# Changing a nanobody against a multi-ubiquitin domain-containing protein

The target is a multi-ubiquitin domain-containing protein from unclassified Nocardioides.

Target sequence: MTATATEKHTDDNDNNGNKGHPTKTFTLIINTRKTDWNKEQISYEDLVQIRFPGKVLDETEEVTIAYTRGPKENREGSLTAGRSVYVKNQMTFDVYLTIRS

Starting nanobody, numbered sequentially along the chain: QVQLQESGGGVVGPGGSLRLACAFSGRISRIYVIAWFRQTPGEERDFVAAIRLDDGSTSYGDFVEGRFTITRDNAKNTVNLQMNFLKPEDTADYYCAAIVRIGPGELKRYWGQGTQVTVSS

Predicted complex (target, then binder):
């Protein structure tokens, strides 16, 4: 009945493409919390907003980001402002805010 | 370059509902996040909810406890905050904020003027 139309032609055609057309969803671990992510990369700024929603850093503030369990392009390391990394399922991020004195 | 106008505040009894709206205009193509904050006199602004405009993902402050829902209306350039099961401690000025990308690794936050929500018995 529906076996021919279910999955063969259109993975991204569920909603006529009106929802930004995510091709894959990842589960990321950010400071121990699971977060769904629908892009193949994640930026420093994305992670700051996920961890500290609505925040804009002032001159006394710095966010440090470390990641592990990444894909072969970036398995582990630090992520700095203006940069992005490729993601994979269960990739783990630690996002810290520090205040300079 | 980004202007925000909040509306929908008012007075409601405990357990009631209100729907806030944040209309944004100006250089809106660089808006990355729309967020709601709230503030009581003498305190700093507390995060309430945010929506990322590129994929619609949302986040909420812990005190929300599933009672509020943030949504975007693309046709009207508006973000709404549906507030249900309101409690007296939700009484505050509610502010919309736009987080804008202004360069690599650089964000700027623009504030609206606020709308008062009062929950009283």

The effect of each change is inferred from how a prediction model rates the interface, so structures and outcomes alike are computed, not measured.

Trial 1. Q: The nanobody takes A35->G in CDR1 and D55->L in CDR2, where A35 grazes target G54 and D55 grazes target N38. Is predicted binding better, worse or the same as for the starting design? A: Far worse, so both changes are dropped. The model cannot place the variant reliably on the target. Glycine may loosen the nanobody's fold, or leucine may suit its polar neighbour poorly, but the two effects cannot be separated.

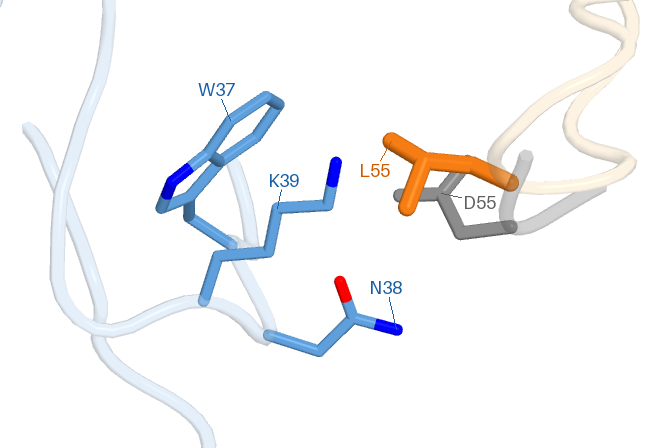
D55->L near target W37, N38 and K39, with the old side chain in gray, the new one in orange and target residues in blue. Only one of the repeated predictions is pictured each time, with dashes for its possible hydrogen bonds; the discussion ignores those that don't recur across predictions.

Trial 2. Q: Nanobody R52 in CDR2 rests against target W37, close to the like charge of target K39, while G105 in CDR3 brushes target E45, A81 and G82. What do R52->N and G105->L do to complex formation? A: It is predicted to be strongly disfavoured, and the starting design stays. No dependable binding arrangement emerges. Asparagine may be too short to cover the tryptophan, and leucine may crowd a spot that glycine fits.

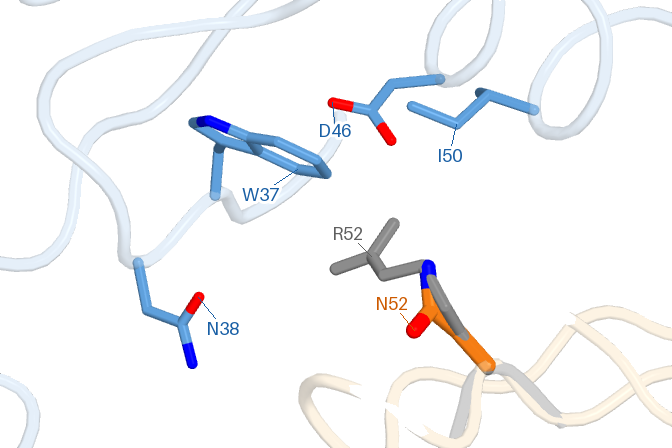
R52->N, overlaid on the earlier design's pose, with target W37, N38, D46 and I50.

Trial 3. Q: R101->K replaces a CDR3 arginine that forms a salt bridge with target D46. Is the variant predicted to bind less well than the best design so far? A: No, about as well, and the change is not kept. The lysine retains the positive charge but makes no lasting contact with the target, which suggests that this salt bridge contributes little.

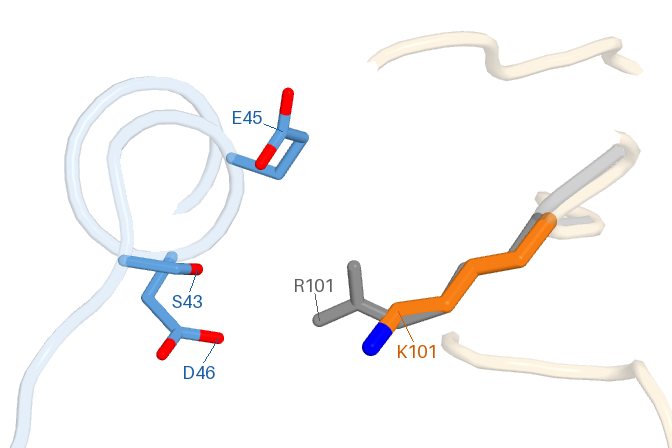
R101->K beside target S43, E45 and D46.

Trial 4. Q: Nanobody D55 lightly touches target N38, and nanobody R101 pairs with target D46. Does predicted binding survive D55->S and R101->Y intact? A: No, it weakens, and neither change is carried forward. The variant's position on the target is uncertain. Losing a positive charge near an acidic stretch of the target could matter, since lysine is tolerated at 101, but this pair does not isolate the cause.

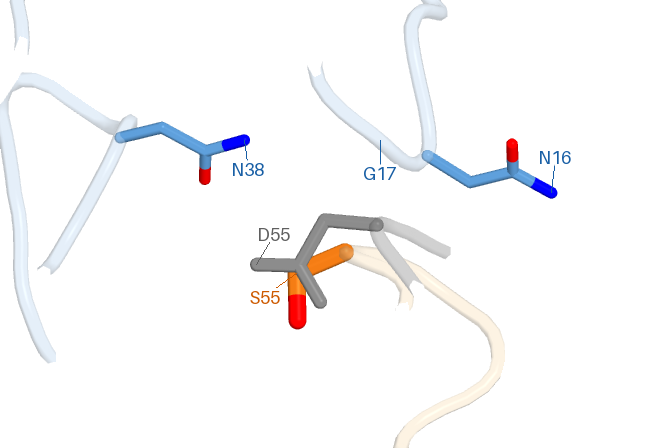
D55->S with target N16, G17 and N38.

Trial 5. Q: L107->Y alters a CDR3 leucine that lies against target E45 and V56. Is predicted binding better, worse or the same as for the best design so far? A: Far worse, so leucine stays. The model finds no convincing way to dock the variant. This time a single change is responsible, and a likely reason is that the larger, rigid ring and its hydroxyl do not fit the space that leucine fills.

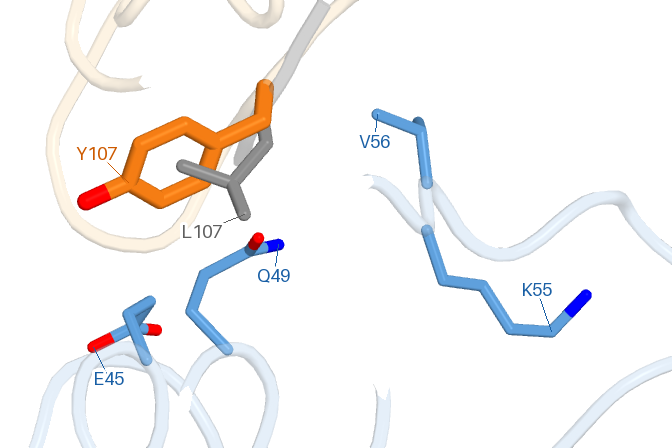
L107->Y among target E45, Q49, K55 and V56.

Trial 6. Q: Nanobody R52 leans on target W37 near target K39, and R109 in CDR3 hydrogen bonds to the backbone of target G54 while touching target V56. How do R52->F and R109->Y affect complex formation? A: It is predicted to be heavily disfavoured, and both are discarded. There is no trustworthy complex to inspect. Tyrosine may fail to replace the arginine's backbone hydrogen bond, or phenylalanine may sit awkwardly against the tryptophan.

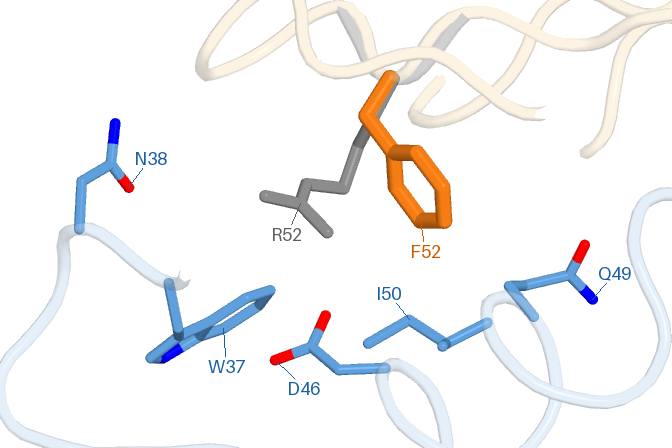
R52->F, superimposed on the earlier design's pose, with target W37, N38, D46, Q49 and I50.

Trial 7. Q: V33->T replaces a CDR1 valine that touches target Q49, and S57->Y replaces a CDR2 serine with no consistent target contact. Is this variant expected to bind less well than the best design so far? A: No, it is predicted to bind better, and both changes are kept. Y57 reaches target I50, while T33 has no stable partner. Elsewhere, framework F47 gains contact with target G54, and nanobody L107 loses target V56. An aromatic ring covering a hydrophobic isoleucine is a plausible source of the gain, though neither change is tested alone.

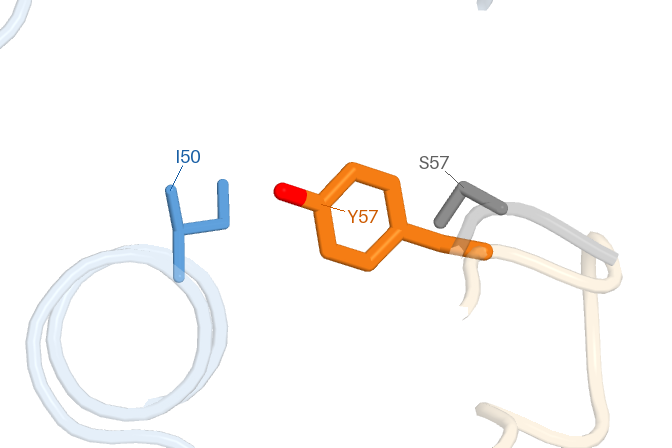
S57->Y next to target I50.

Trial 8. Q: Nanobody D55 now skims target W37, N38 and K39, and nanobody G105 still skims target E45, A81 and G82. Does modelled binding come through D55->P and G105->K intact? A: No, it weakens sharply, and the design from trial 7 stands. The prediction settles on no clear placement. Adding proline and removing glycine both restrict the backbone, so either loop could be bent out of shape.

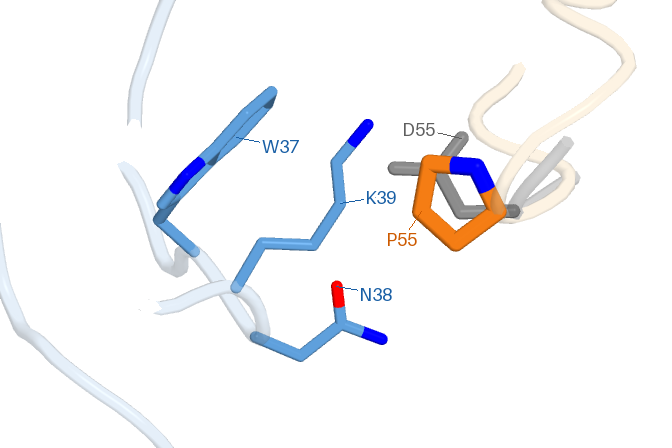
D55->P, laid over the earlier design's pose, with target W37, N38 and K39.

Trial 9. Q: In CDR2, R52 still lies on target W37 near the positive target K39, and D55 only brushes target W37, N38 and K39. What do R52->L and D55->S mean for complex formation? A: It is predicted to be strongly favoured, and this becomes the best design so far. L52 nestles against target W37, D46 and Q49. S55 touches target W37 and makes a backbone hydrogen bond to target N38. Nanobody T33 gains a hydrogen bond to target Q49, while F47 lets go of target G54. Leucine probably relieves charge repulsion while filling the site, and the small serine may let the loop settle closer. Asparagine and phenylalanine also remove the charge at 52 in pairs that fare badly, so shape or the accompanying change must matter too.

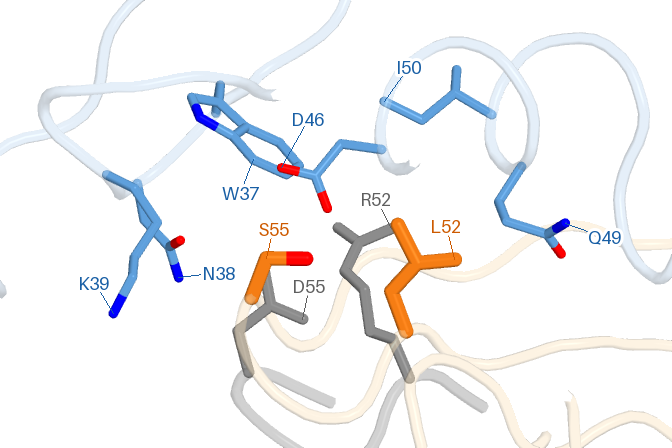
R52->L and D55->S with target W37, N38, K39, D46, Q49 and I50.

Trial 10. Q: L52->I and D54->A both fall in CDR2, where L52 contacts target W37, D46 and Q49 and D54 forms a salt bridge with target K39. Is predicted binding better, worse or the same as for the best design so far? A: Worse, so neither is kept. I52 touches target Q49 and I50 but misses W37 and D46, and A54 hardly reaches target K39. Giving up both the tryptophan contact and the salt bridge, with little in return, probably explains the decline.

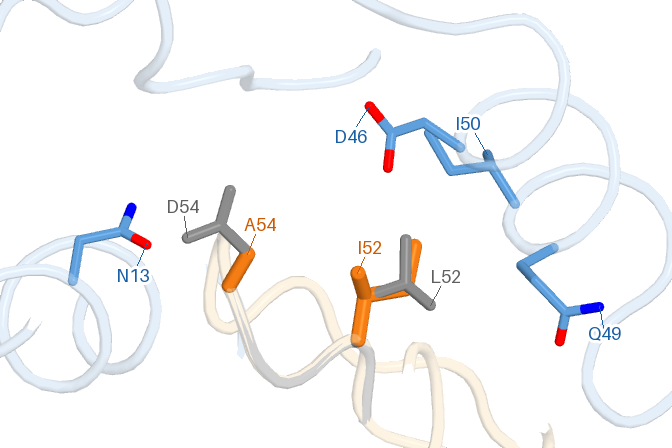
L52->I and D54->A, with the old binder laid onto the new pose, near target N13, D46, Q49 and I50.

Trial 11. Q: S59 in CDR2 rests on target P53, and I99 in CDR3 sits against target Q49, G54 and V56. With S59->R and I99->S, is the nanobody predicted to bind less well than the best design so far? A: Yes, much less well, and the pair is dropped. The modelled complex is too uncertain to show new contacts. Serine likely leaves a gap where isoleucine supplies hydrophobic bulk, and arginine may be too large beside the target's proline.

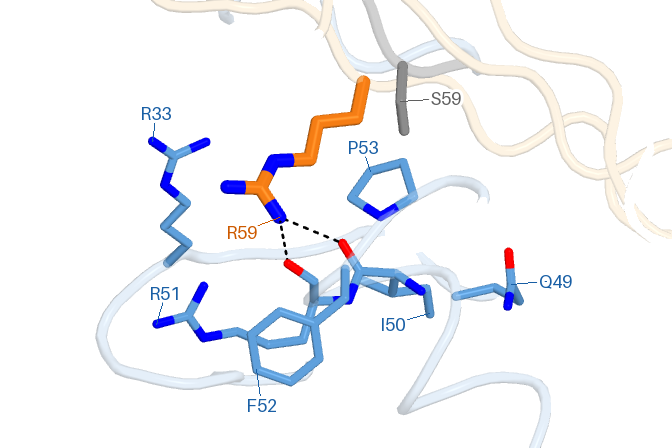
S59->R with target R33, Q49, I50, R51, F52 and P53.

Trial 12. Q: Y32 in CDR1 currently hydrogen bonds to target S43 and lies against target E45. Does predicted binding survive Y32->L intact? A: Yes, and it improves, so the change is carried forward. L32 gives up the hydrogen bond but contacts both E45 and Q49 on the target, and nanobody T33 now also presses against Q49. The smaller side chain seems to let CDR1 fit more closely along the target's helix, where even polar residues offer carbon stems to lean on.

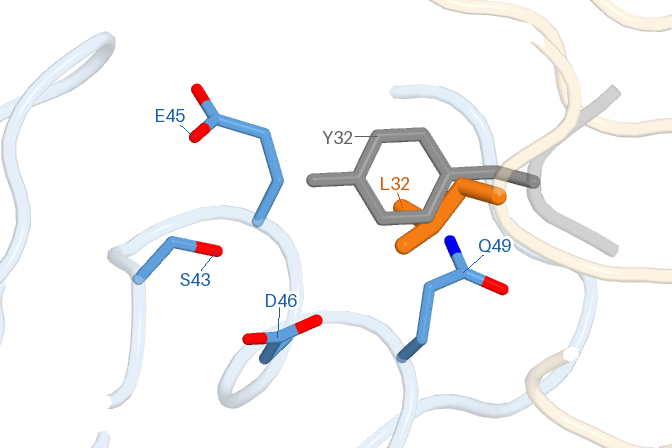
Y32->L alongside target S43, E45, D46 and Q49.

Trial 13. Q: S55->Y replaces the CDR2 serine that touches target W37 and makes a backbone hydrogen bond to target N38. Is predicted binding better, worse or the same as for the best design so far? A: Worse, so serine stays. The tyrosine contacts target W37, K39 and D46 and hydrogen bonds to D46, but the nanobody shifts. Its L52 loses target D46, and its D54 loses the salt bridge to target K39. The bulky ring apparently gains its own contacts at its neighbours' expense.

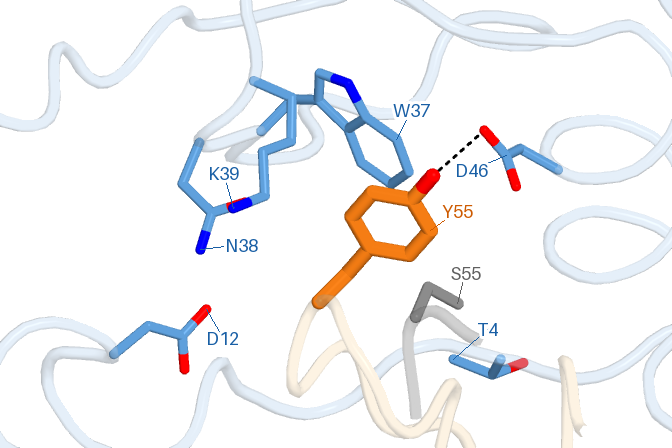
S55->Y with target residues including W37, N38, K39 and D46.

Trial 14. Q: A35 in CDR1 makes only glancing contact with target G54. What does A35->E do to complex formation? A: It is predicted to be strongly disfavoured, and alanine is retained. The model offers no reliable docked structure. Alanine's light contact need not mean spare room, and glutamate probably forces a larger, charged group into a tight space with nothing to balance the charge.

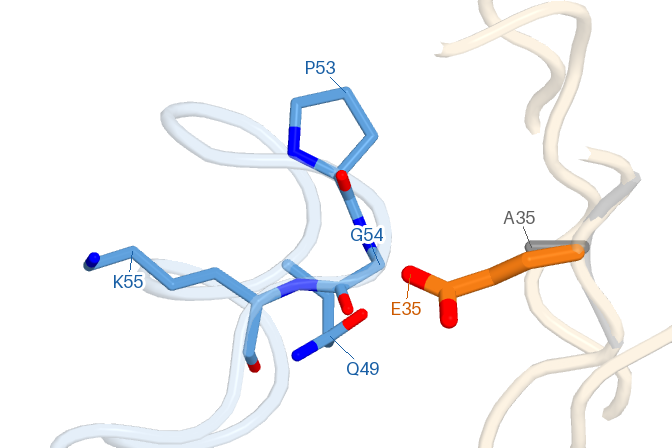
A35->E, overlaid on the earlier design's pose, with target Q49, P53, G54 and K55.

Trial 15. Q: I99->F and G105->R both alter CDR3, where I99 contacts target Q49, G54 and V56 and G105 grazes target E45, A81 and G82. Is the variant expected to bind less well than the best design so far? A: Yes, less well, and both are set aside. F99 keeps target G54 and V56 but loses Q49, while R105 rests on target A81. The nanobody moves, so that its F47 gains target G54 while its L32 and T33 both lose hold of target Q49. The added bulk may lever it away from that glutamine.

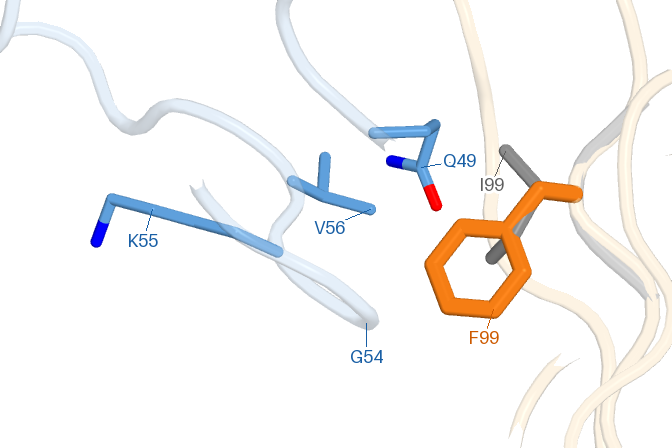
I99->F, with the old binder laid onto the new pose, near target Q49, G54, K55 and V56.

Trial 16. Q: Nanobody L52 touches target W37, D46 and Q49, and nanobody D54 pairs with target K39. Does predicted binding survive L52->I and D54->F intact? A: Yes, it is about the same, and the best design so far stays unchanged. I52 contacts only target Q49, but F54 lies against target W37 and K39. Trial 10 also has isoleucine at 52, and the contrast suggests that phenylalanine makes up for the lost contacts where alanine cannot, although the two variants also differ at position 32.

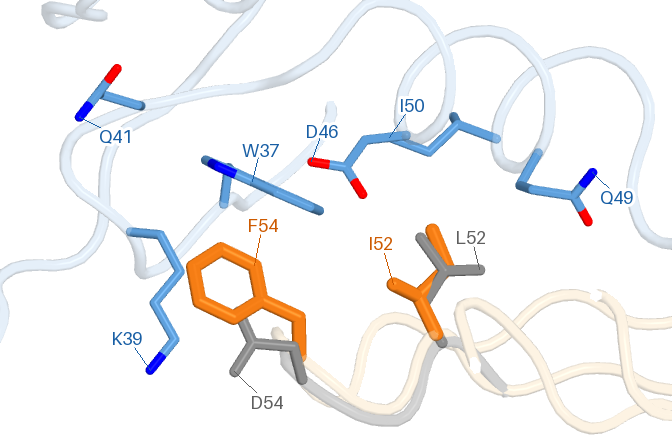
L52->I and D54->F with target W37, K39, Q41, D46, Q49 and I50.

The best design overall comes from trial 12. It carries Y32->L, V33->T, R52->L, D55->S and S57->Y, has a confidently modelled interface, and is predicted to bind far better than the starting design.

Final sequence: QVQLQESGGGVVGPGGSLRLACAFSGRISRILTIAWFRQTPGEERDFVAAILLDSGYTSYGDFVEGRFTITRDNAKNTVNLQMNFLKPEDTADYYCAAIVRIGPGELKRYWGQGTQVTVSS

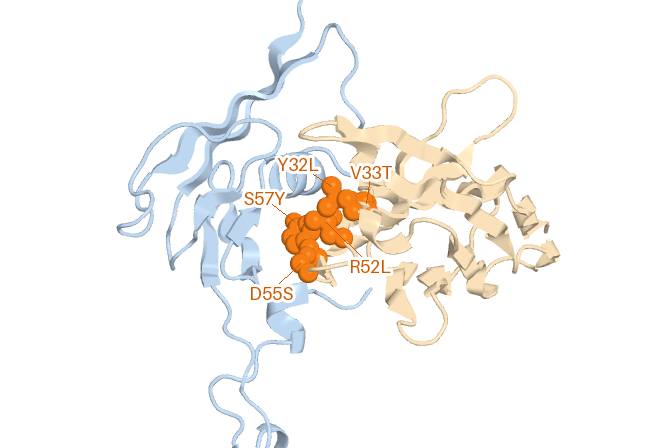
The whole final complex, with the target in pale blue, the nanobody in pale orange and side chains that differ from the start as orange spheres.

Against this target, the predictions favour a close fit to the helix bearing E45, D46, Q49 and I50. Medium-sized hydrophobic side chains at nanobody positions 32, 52 and 99 gather around target Q49, threonine at 33 hydrogen bonds to it, and tyrosine at 57 covers target T35 and I50. Beside target W37, N38 and K39, they favour a small serine at nanobody position 55 and a residue at 54 that engages the lysine, either aspartate or, alongside I52, phenylalanine.

The target loop from P53 to V56 is held by nanobody F37, F47, S59, I99 and L107, with a hydrogen bond from R109 to the loop's backbone. Nanobody R101 ends up paired with target E45, though lysine serves about as well in the starting design.

The predictions argue against tyrosine at nanobody positions 55 and 107 and glutamate at 35. Less certainly, because the evidence comes from paired changes, they favour leaving I99, G105 and R109 alone. Extra bulk is best avoided where it would displace the contacts around target Q49 and K39.